Scientist: The target is a STAS/SEC14 domain-containing protein from Hymenobacter, possibly a single domain of it: MMPLLYFENAMGRVLEHPNGYALIRYHAGKRTLADVQDLLTNLGRLLQKRGWFKLLSDQRLLSPLSEEEQALILDYWQARQFMFGATVGAVLLANNHNTRLSFARVREQAHGSLRYHQFDSELAADVWLRQLER

The starting minibinder is: MIKEILKQLGFESPEEVQEIIKKLGLSPKDSKGLKEYFVENKGLSGAEANALLVLVNPEVLEFLSEEEIDEVANLMVKKFRKARQ

Folding the sequences together gives this model.
């Protein structure tokens, strides 16, 4: 059971998971704001192409989000969920404490429009995602 | 936030847009004709017209090309950014 690579850049990989959800594996290290925008655009493209509403977001290696990155991610998900319907996500928590704080700020600013649940293991996230229905 | 985005597009409510579409007698499968109406008569760009149509009826997404969907998504990020400011 092997996810299929859909898109990759400095920020991370977007993959098609055989259990019917998009998978993002964030890279450690440097990236540009354009890398963030391109990754999210391709994620949205995959979700639309497959008719998927589920996401596994592996944030374990993700470095802290700048204020500009936080705003972009918030604007992206609010616009997308507003236009194309809700996406339900499972998050593998970032190892970096400041990354966890910066993502929590995005989630709070979304005022509940981001539907994410947090997990300590990929197996638990996968089991949970597979049980969800529209 | 919906009201703010609709105001950016020149409308007060989803119901206003739905009434216009109803008077035209068109359905989501007629998305190109609906887009052309709003572009020509309400001064919207193609992407703005498509965004408006999806806002009031998500079924329209089934009739948009991949390129049109990308354009709507990028436009909406800009509209949300402006509304947040």
């Amino acid at each position: 059971m092997m996810p299929l690579l859909y898109f990759e850049n400095a920020m991370g990989r977007v993959l098609e998971h055989p259990n019917g959800y998009a998978l993002i594996r964030y890279h450690a290290g440097k990236r540009t704001l354009a890398d963030v925008q391109d990754l999210l655009t391709n994620l949205g493209r995959l979700l639309q192409k497959r008719g998927w509403f589920k996401l596994l977001s592996d944030q374990r290696l993700l470095s802290p989000l700048s204020e500009e990155e936080q705003a972009l991610i918030l604007d992206y998900w609010q616009a997308r969920q507003f236009m194309f319907g809700a996406t339900v996500g499972a998050v593998l928590l970032a190892n970096n404490h400041n990354t966890r704080l910066s993502f929590a700020r995005v989630r709070e600013q979304a005022h509940g429009s981001l539907r994410y649940h947090q997990f300590d293991s990929e197996l638990a996230a996968d089991v949970w995602l597979r049980q969800l229905e529209r | 936030m919906i009201k703010e985005i609709l105001k950016q597009l020149g409308f007060e409510s989803p119901e206003e847009v739905q009434e216009i579409i109803k008077k035209l007698g068109l359905s989501p499968k007629d998305s190109k004709g609906l887009k052309e109406y709003f572009v020509e008569n309400k001064g919207l760009s193609g992407a703005e017209a498509n965004a408006l149509l999806v806002l009031v009826n998500p079924e329209v997404l089934e009739f948009l090309s991949e390129e049109e969907i990308d354009e709507v998504a990028n436009l909406m990020v800009k509209k949300f950014r402006k509304a947040r400011q």

Colleague: All structures and binding effects here are computed predictions, not experimental findings.

Scientist: What does Leu55Phe do in the binder's fourth helix?

Colleague: The modelled interface deteriorates. Leu55 rests against target Phe82, and the mutant has no reliable placement on the target. A rigid ring may not fit where leucine does.

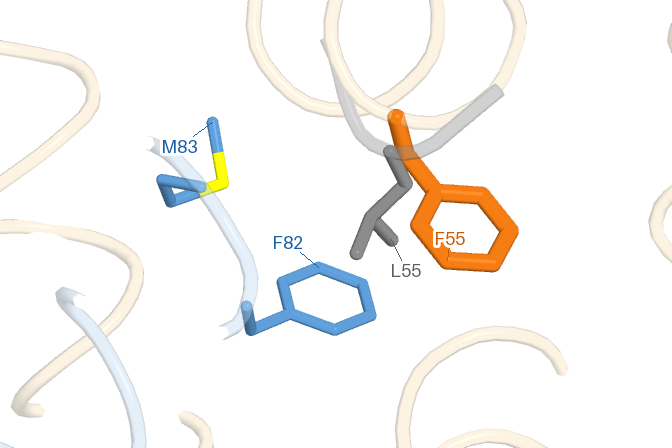
Leu55Phe near target Phe82 and Met83, with the old side chain gray, the new one orange and target residues blue. These views use one predicted model apiece and draw its polar contacts as dashes; the discussion ignores those that don't recur across predictions.

Scientist: And Leu61Gln + Met76Leu?

Colleague: This also makes the modelled interface deteriorate. Leu61, in helix 5, meets target Phe84, while Met76, in helix 6, meets target Phe82 and Met83. The mutant's position is uncertain, and either added polarity or lost reach could be responsible.

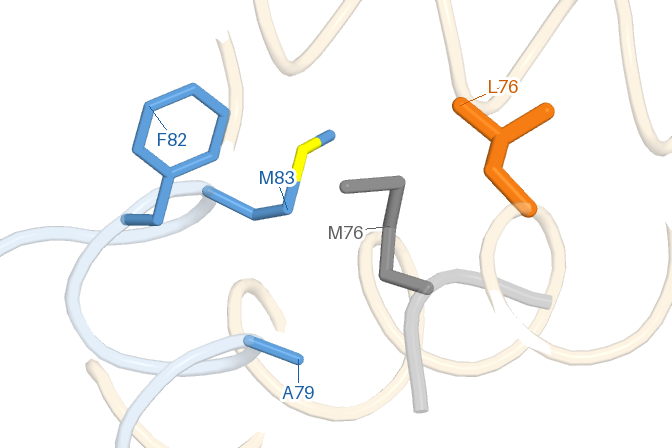
Met76Leu, overlaid on the earlier design's pose, with target Ala79, Phe82 and Met83.

Scientist: How about Leu61Ala + Phe80His?

Colleague: The predicted interface deteriorates, leaving no dependable pose. Alanine shortens the side chain facing target Phe84, and histidine puts a smaller, polar ring where Phe80, in helix 6, lies along target Asp75, Gln78, Ala79 and Phe82. Both plausibly cost hydrophobic contact.

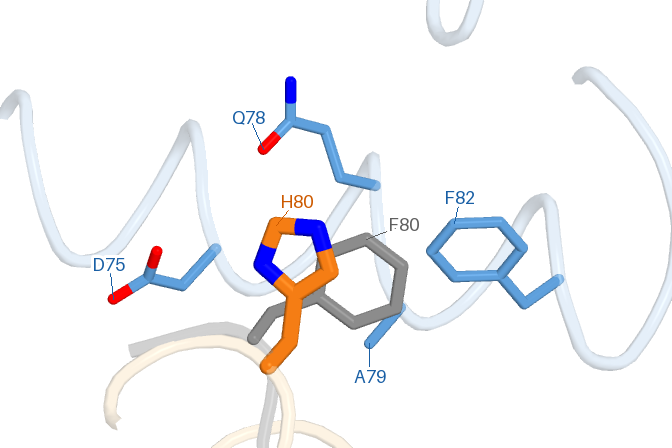
Phe80His with target Asp75, Gln78, Ala79 and Phe82.

Scientist: What comes of Ala51Phe + Val72Met?

Colleague: We see a deterioration in the modelled interface. Ala51, in helix 4, has no steady target contact, and Val72, in helix 6, touches target Met83. Both grow, so crowding might explain why the mutant cannot be placed with confidence.

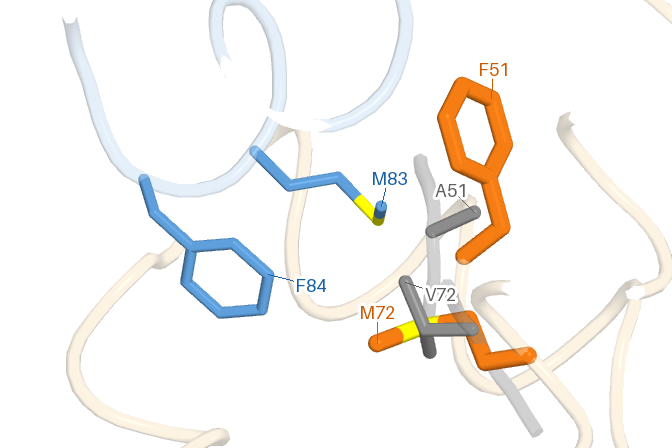
Ala51Phe and Val72Met near target Met83 and Phe84.

Scientist: And Ala51Ile + Ala73Asp?

Colleague: Again the modelled interface deteriorates, with no trustworthy arrangement. Ala73, in helix 6, sits against target Phe84, where burying a charge would be costly, but the bulkier residue at 51 could matter too.

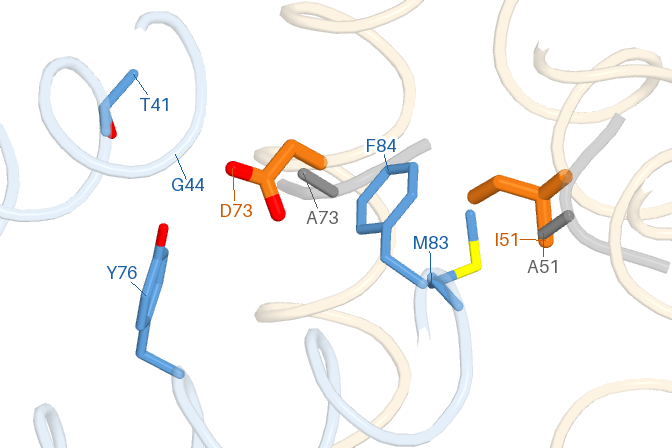
Ala51Ile and Ala73Asp with target Thr41, Gly44, Tyr76, Met83 and Phe84.

Scientist: What about Phe80Tyr + Arg81Thr?

Colleague: The computed interface deteriorates. Tyrosine adds a hydroxyl to the ring beside target Phe82, and threonine cannot reproduce Arg81's salt bridge with target Asp75. With the new pose unresolved, neither mutation can be singled out.

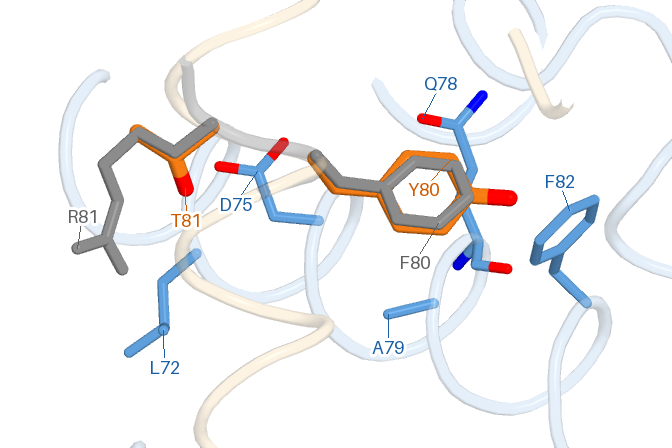
Phe80Tyr and Arg81Thr, overlaid on the earlier design's pose, with target Leu72, Asp75, Gln78, Ala79 and Phe82.

Scientist: How does Glu66Tyr fare, in helix 6?

Colleague: The modelled interface scores about the same, so the starting design remains the running best. Glu66 leans against target Arg45 without a salt bridge. The tyrosine's contacts are unclear because the mutant's placement is doubtful.

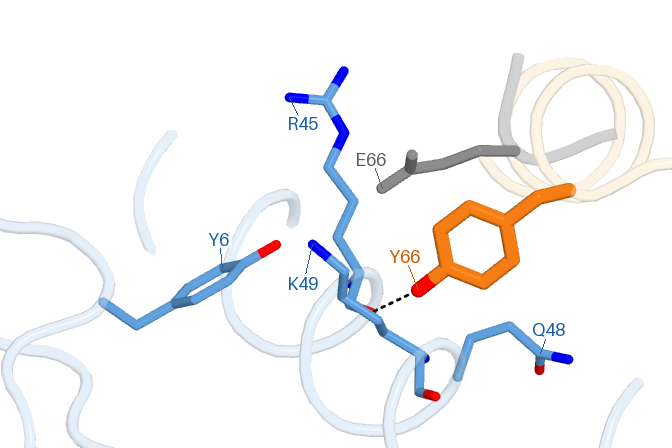
Glu66Tyr with target Tyr6, Arg45, Gln48 and Lys49.

Scientist: And Phe80Trp?

Colleague: The modelled interface improves greatly, making this the running best. Tryptophan keeps the contacts with target Asp75, Gln78, Ala79 and Phe82, while binder Arg81 now lies against target Leu72 and Asp75. The broader ring may seat this end of the helix better in this sequence.

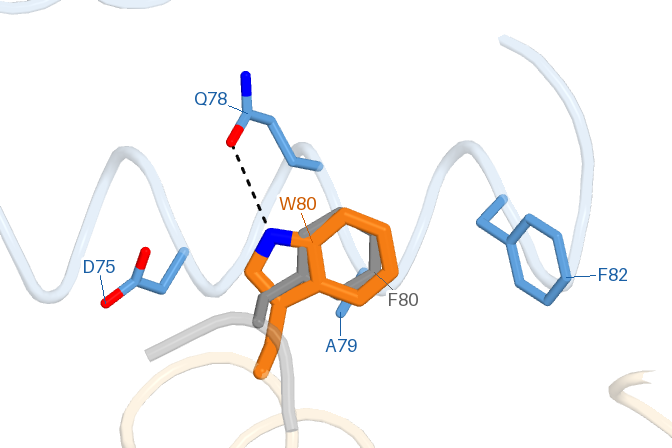
Phe80Trp with target Asp75, Gln78, Ala79 and Phe82.

Scientist: What does Gly33Leu do, in helix 3?

Colleague: It makes the predicted interface deteriorate sharply, with no clear docking. Gly33 has no steady target contact, so contacts don't explain this. Leucine might disturb the binder's own fold.

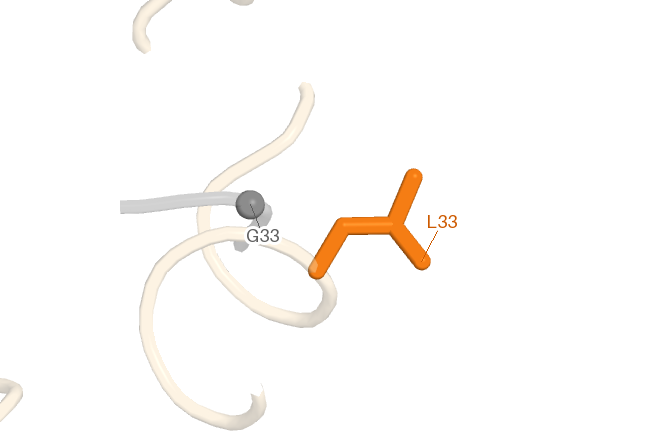
Gly33Leu, with no target residue close enough to draw.

Scientist: What about Leu55Phe + Val72Ile?

Colleague: The modelled interface deteriorates badly and the pose becomes uncertain. Leu55 contacts target Phe82, whereas Val72 now only grazes target Met83. Leu55Phe is unfavorable alone in the starting design, which makes it the likelier cause, though isoleucine may contribute.

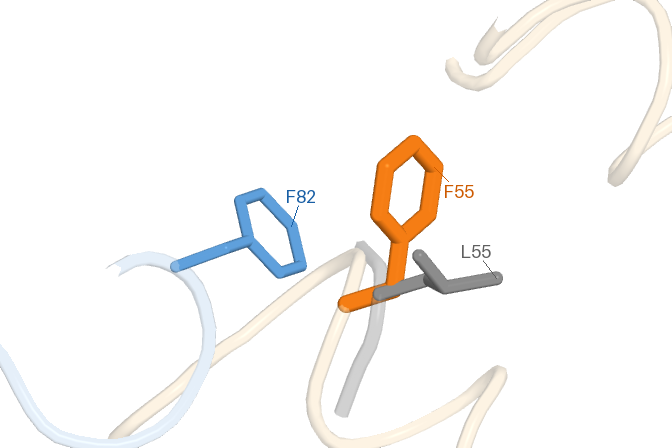
Leu55Phe, overlaid on the earlier design's pose, beside target Phe82.

Scientist: And Phe11Gly + Arg81His?

Colleague: Here the modelled interface improves, and both mutations join Trp80 in the running best. Binder position 11, in a loop, has no steady target contact before or after. His81 replaces arginine's contacts with target Leu72 and Asp75 with a hydrogen bond to Asp75, and binder Ile5 gains contact with target Phe82. The compact hydrogen-bond donor may help, but so might a more flexible loop.

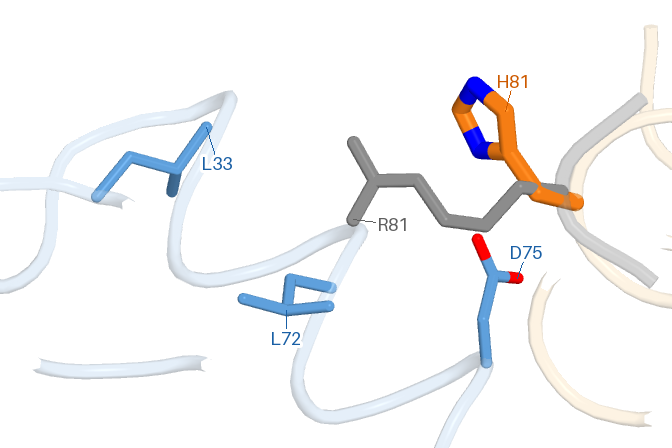
Arg81His with target Leu33, Leu72 and Asp75.

Scientist: What happens with Met1Lys, at the binder's N-terminus?

Colleague: There is a large deterioration in the modelled interface. Met1 has no steady target contact, and lysine merely brushes target Gln78. Elsewhere, binder Ile5 loses target Phe82, and binder Val54 and Leu55 lose target Met83. That suggests a shift away from the hydrophobic patch, though its cause is unclear.

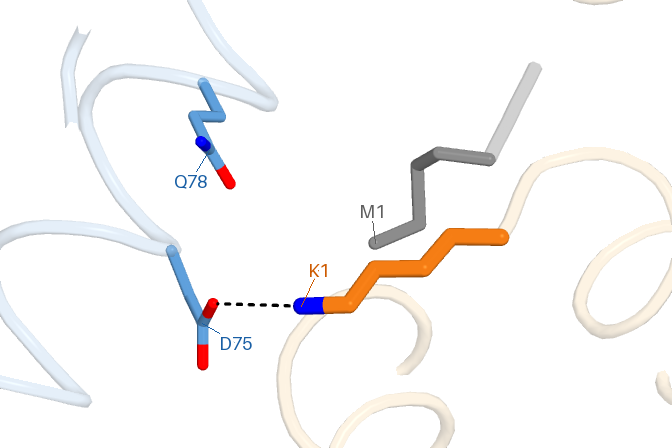
Met1Lys near target Asp75 and Gln78.

Scientist: How about Ala51Glu + Trp80Phe?

Colleague: The computed interface deteriorates severely, with no convincing pose. In the running best, Ala51 lightly touches target Met83, and Trp80 hydrogen-bonds to target Gln78 besides its packing. Glutamate brings charge toward a hydrophobic side chain and phenylalanine cannot make that bond, so either might be responsible.

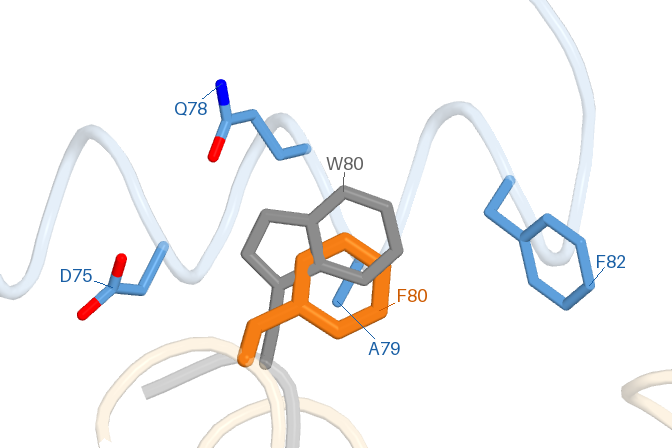
Trp80Phe with target Asp75, Gln78, Ala79 and Phe82.

Scientist: And Glu66Asp?

Colleague: The modelled interface is essentially unchanged, and the running best stays. Glu66 only skims target Lys49 here, and the shorter aspartate makes no steady target contact. This position appears to contribute little.

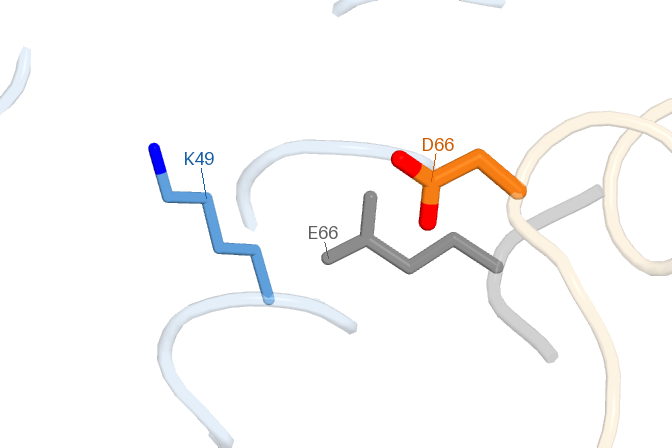
Glu66Asp near target Lys49.

Scientist: What does Leu61Pro + Ala73Ser give?

Colleague: A steep deterioration of the modelled interface, with no reliable binding position. Both original residues touch target Phe84. Proline could distort helix 5, and serine adds polarity beside the target's ring, but their effects cannot be separated.

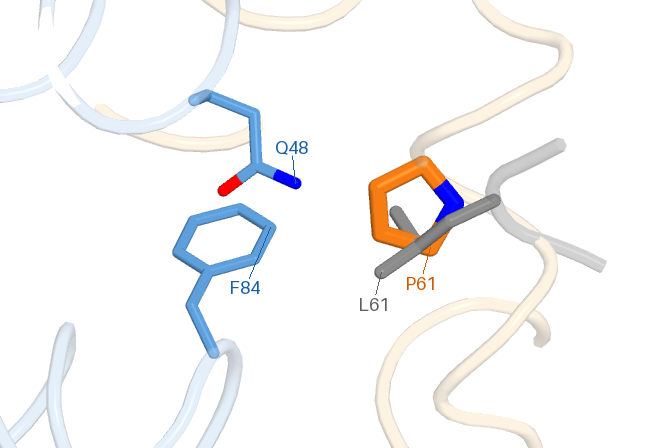
Leu61Pro with target Gln48 and Phe84.

Scientist: What about Trp80Phe alone?

Colleague: The modelled interface improves, and this becomes the running best. Phenylalanine gives up the hydrogen bond to target Gln78 but keeps contact with target Asp75, Gln78, Ala79 and Phe82, while binder Ala51 and Val72 settle against target Met83. This points to Ala51Glu as the problem in the earlier pair. The preferred ring at 80 seems to depend on context, since the binder now carries Gly11 and His81.

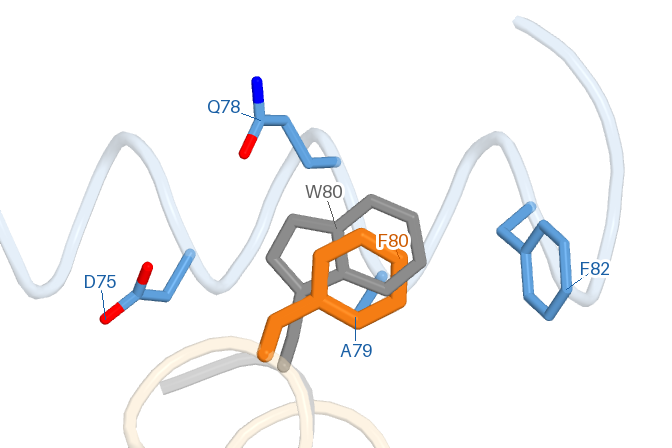
Trp80Phe with target Asp75, Gln78, Ala79 and Phe82.

Scientist: And Val54Ala + Leu61Ile?

Colleague: The predicted interface deteriorates. Val54, in helix 4, sits against target Met83, which alanine scarcely reaches, while Ile61 keeps leucine's contact with target Phe84. Lost packing at 54 is a plausible cause, though isoleucine's different shape could also count.

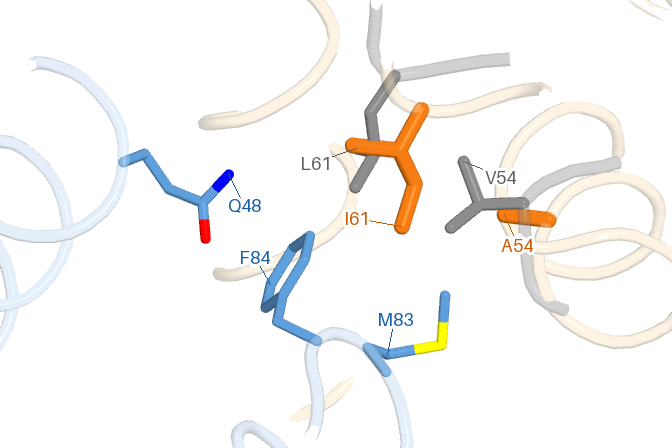
Val54Ala and Leu61Ile with target Gln48, Met83 and Phe84.

Scientist: How does Val72Ala + Ala73Val fare?

Colleague: The modelled interface improves, and both mutations are kept. Ala72 retains only a faint contact with target Met83, but Val73 reaches target Tyr76, Met83 and Phe84, where alanine meets just Phe84. Binder Leu6 and Leu9 gain target Phe82, and binder Val54 gains target Phe84. In exchange, binder Leu55, Ile69 and Phe80 lose target Met83, Phe84 and Asp75, respectively. Moving bulk along by one residue may fit the surface better, although neither mutation is tested alone.

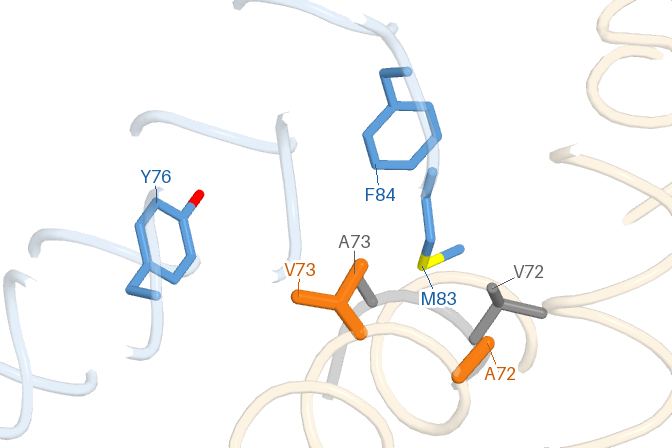
Val72Ala and Ala73Val with target Tyr76, Met83 and Phe84.

Scientist: Which design is best overall?

Colleague: That last mutant, which differs from the start by Phe11Gly + Val72Ala + Ala73Val + Arg81His. Its modelled interface is greatly improved over the starting one and is predicted with confidence. Its sequence is: MIKEILKQLGGESPEEVQEIIKKLGLSPKDSKGLKEYFVENKGLSGAEANALLVLVNPEVLEFLSEEEIDEAVNLMVKKFHKARQ

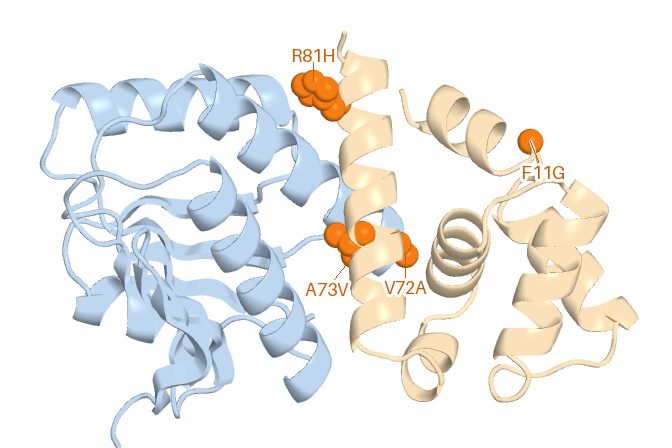
The final complex, with the target pale blue, the binder pale orange and side chains that differ from the start as orange spheres.

Scientist: So what does this target want from a binder?

Colleague: The predictions favor close hydrophobic packing around the target's helical Phe82, Met83 and Phe84. Binder Ile2, Ile5, Leu6, Leu9, Leu55, Met76 and Phe80 gather around Phe82, while binder Ala51, Val54, Leu61, Val73 and Met76 cover Met83 and Phe84. Binder Val73 and Val77 also meet target Tyr76. Most of these positions suit aliphatic side chains, with a small one at 51 and phenylalanine or tryptophan at 80, depending on the surrounding sequence.

At the edges, the favored design has polar partners: binder Asp70 forms a salt bridge with target Arg45, and target Asp75 takes a hydrogen bond from binder His81 and a salt bridge from binder Arg84. Binder position 66 tolerates the changes tried.

The predictions argue against phenylalanine at binder position 55, glutamate at 51, lysine at 1 and leucine at 33. Less certainly, because the mutations come in pairs, they also disfavor bulk at 51, trimming Val54, and polar residues or proline facing target Phe84.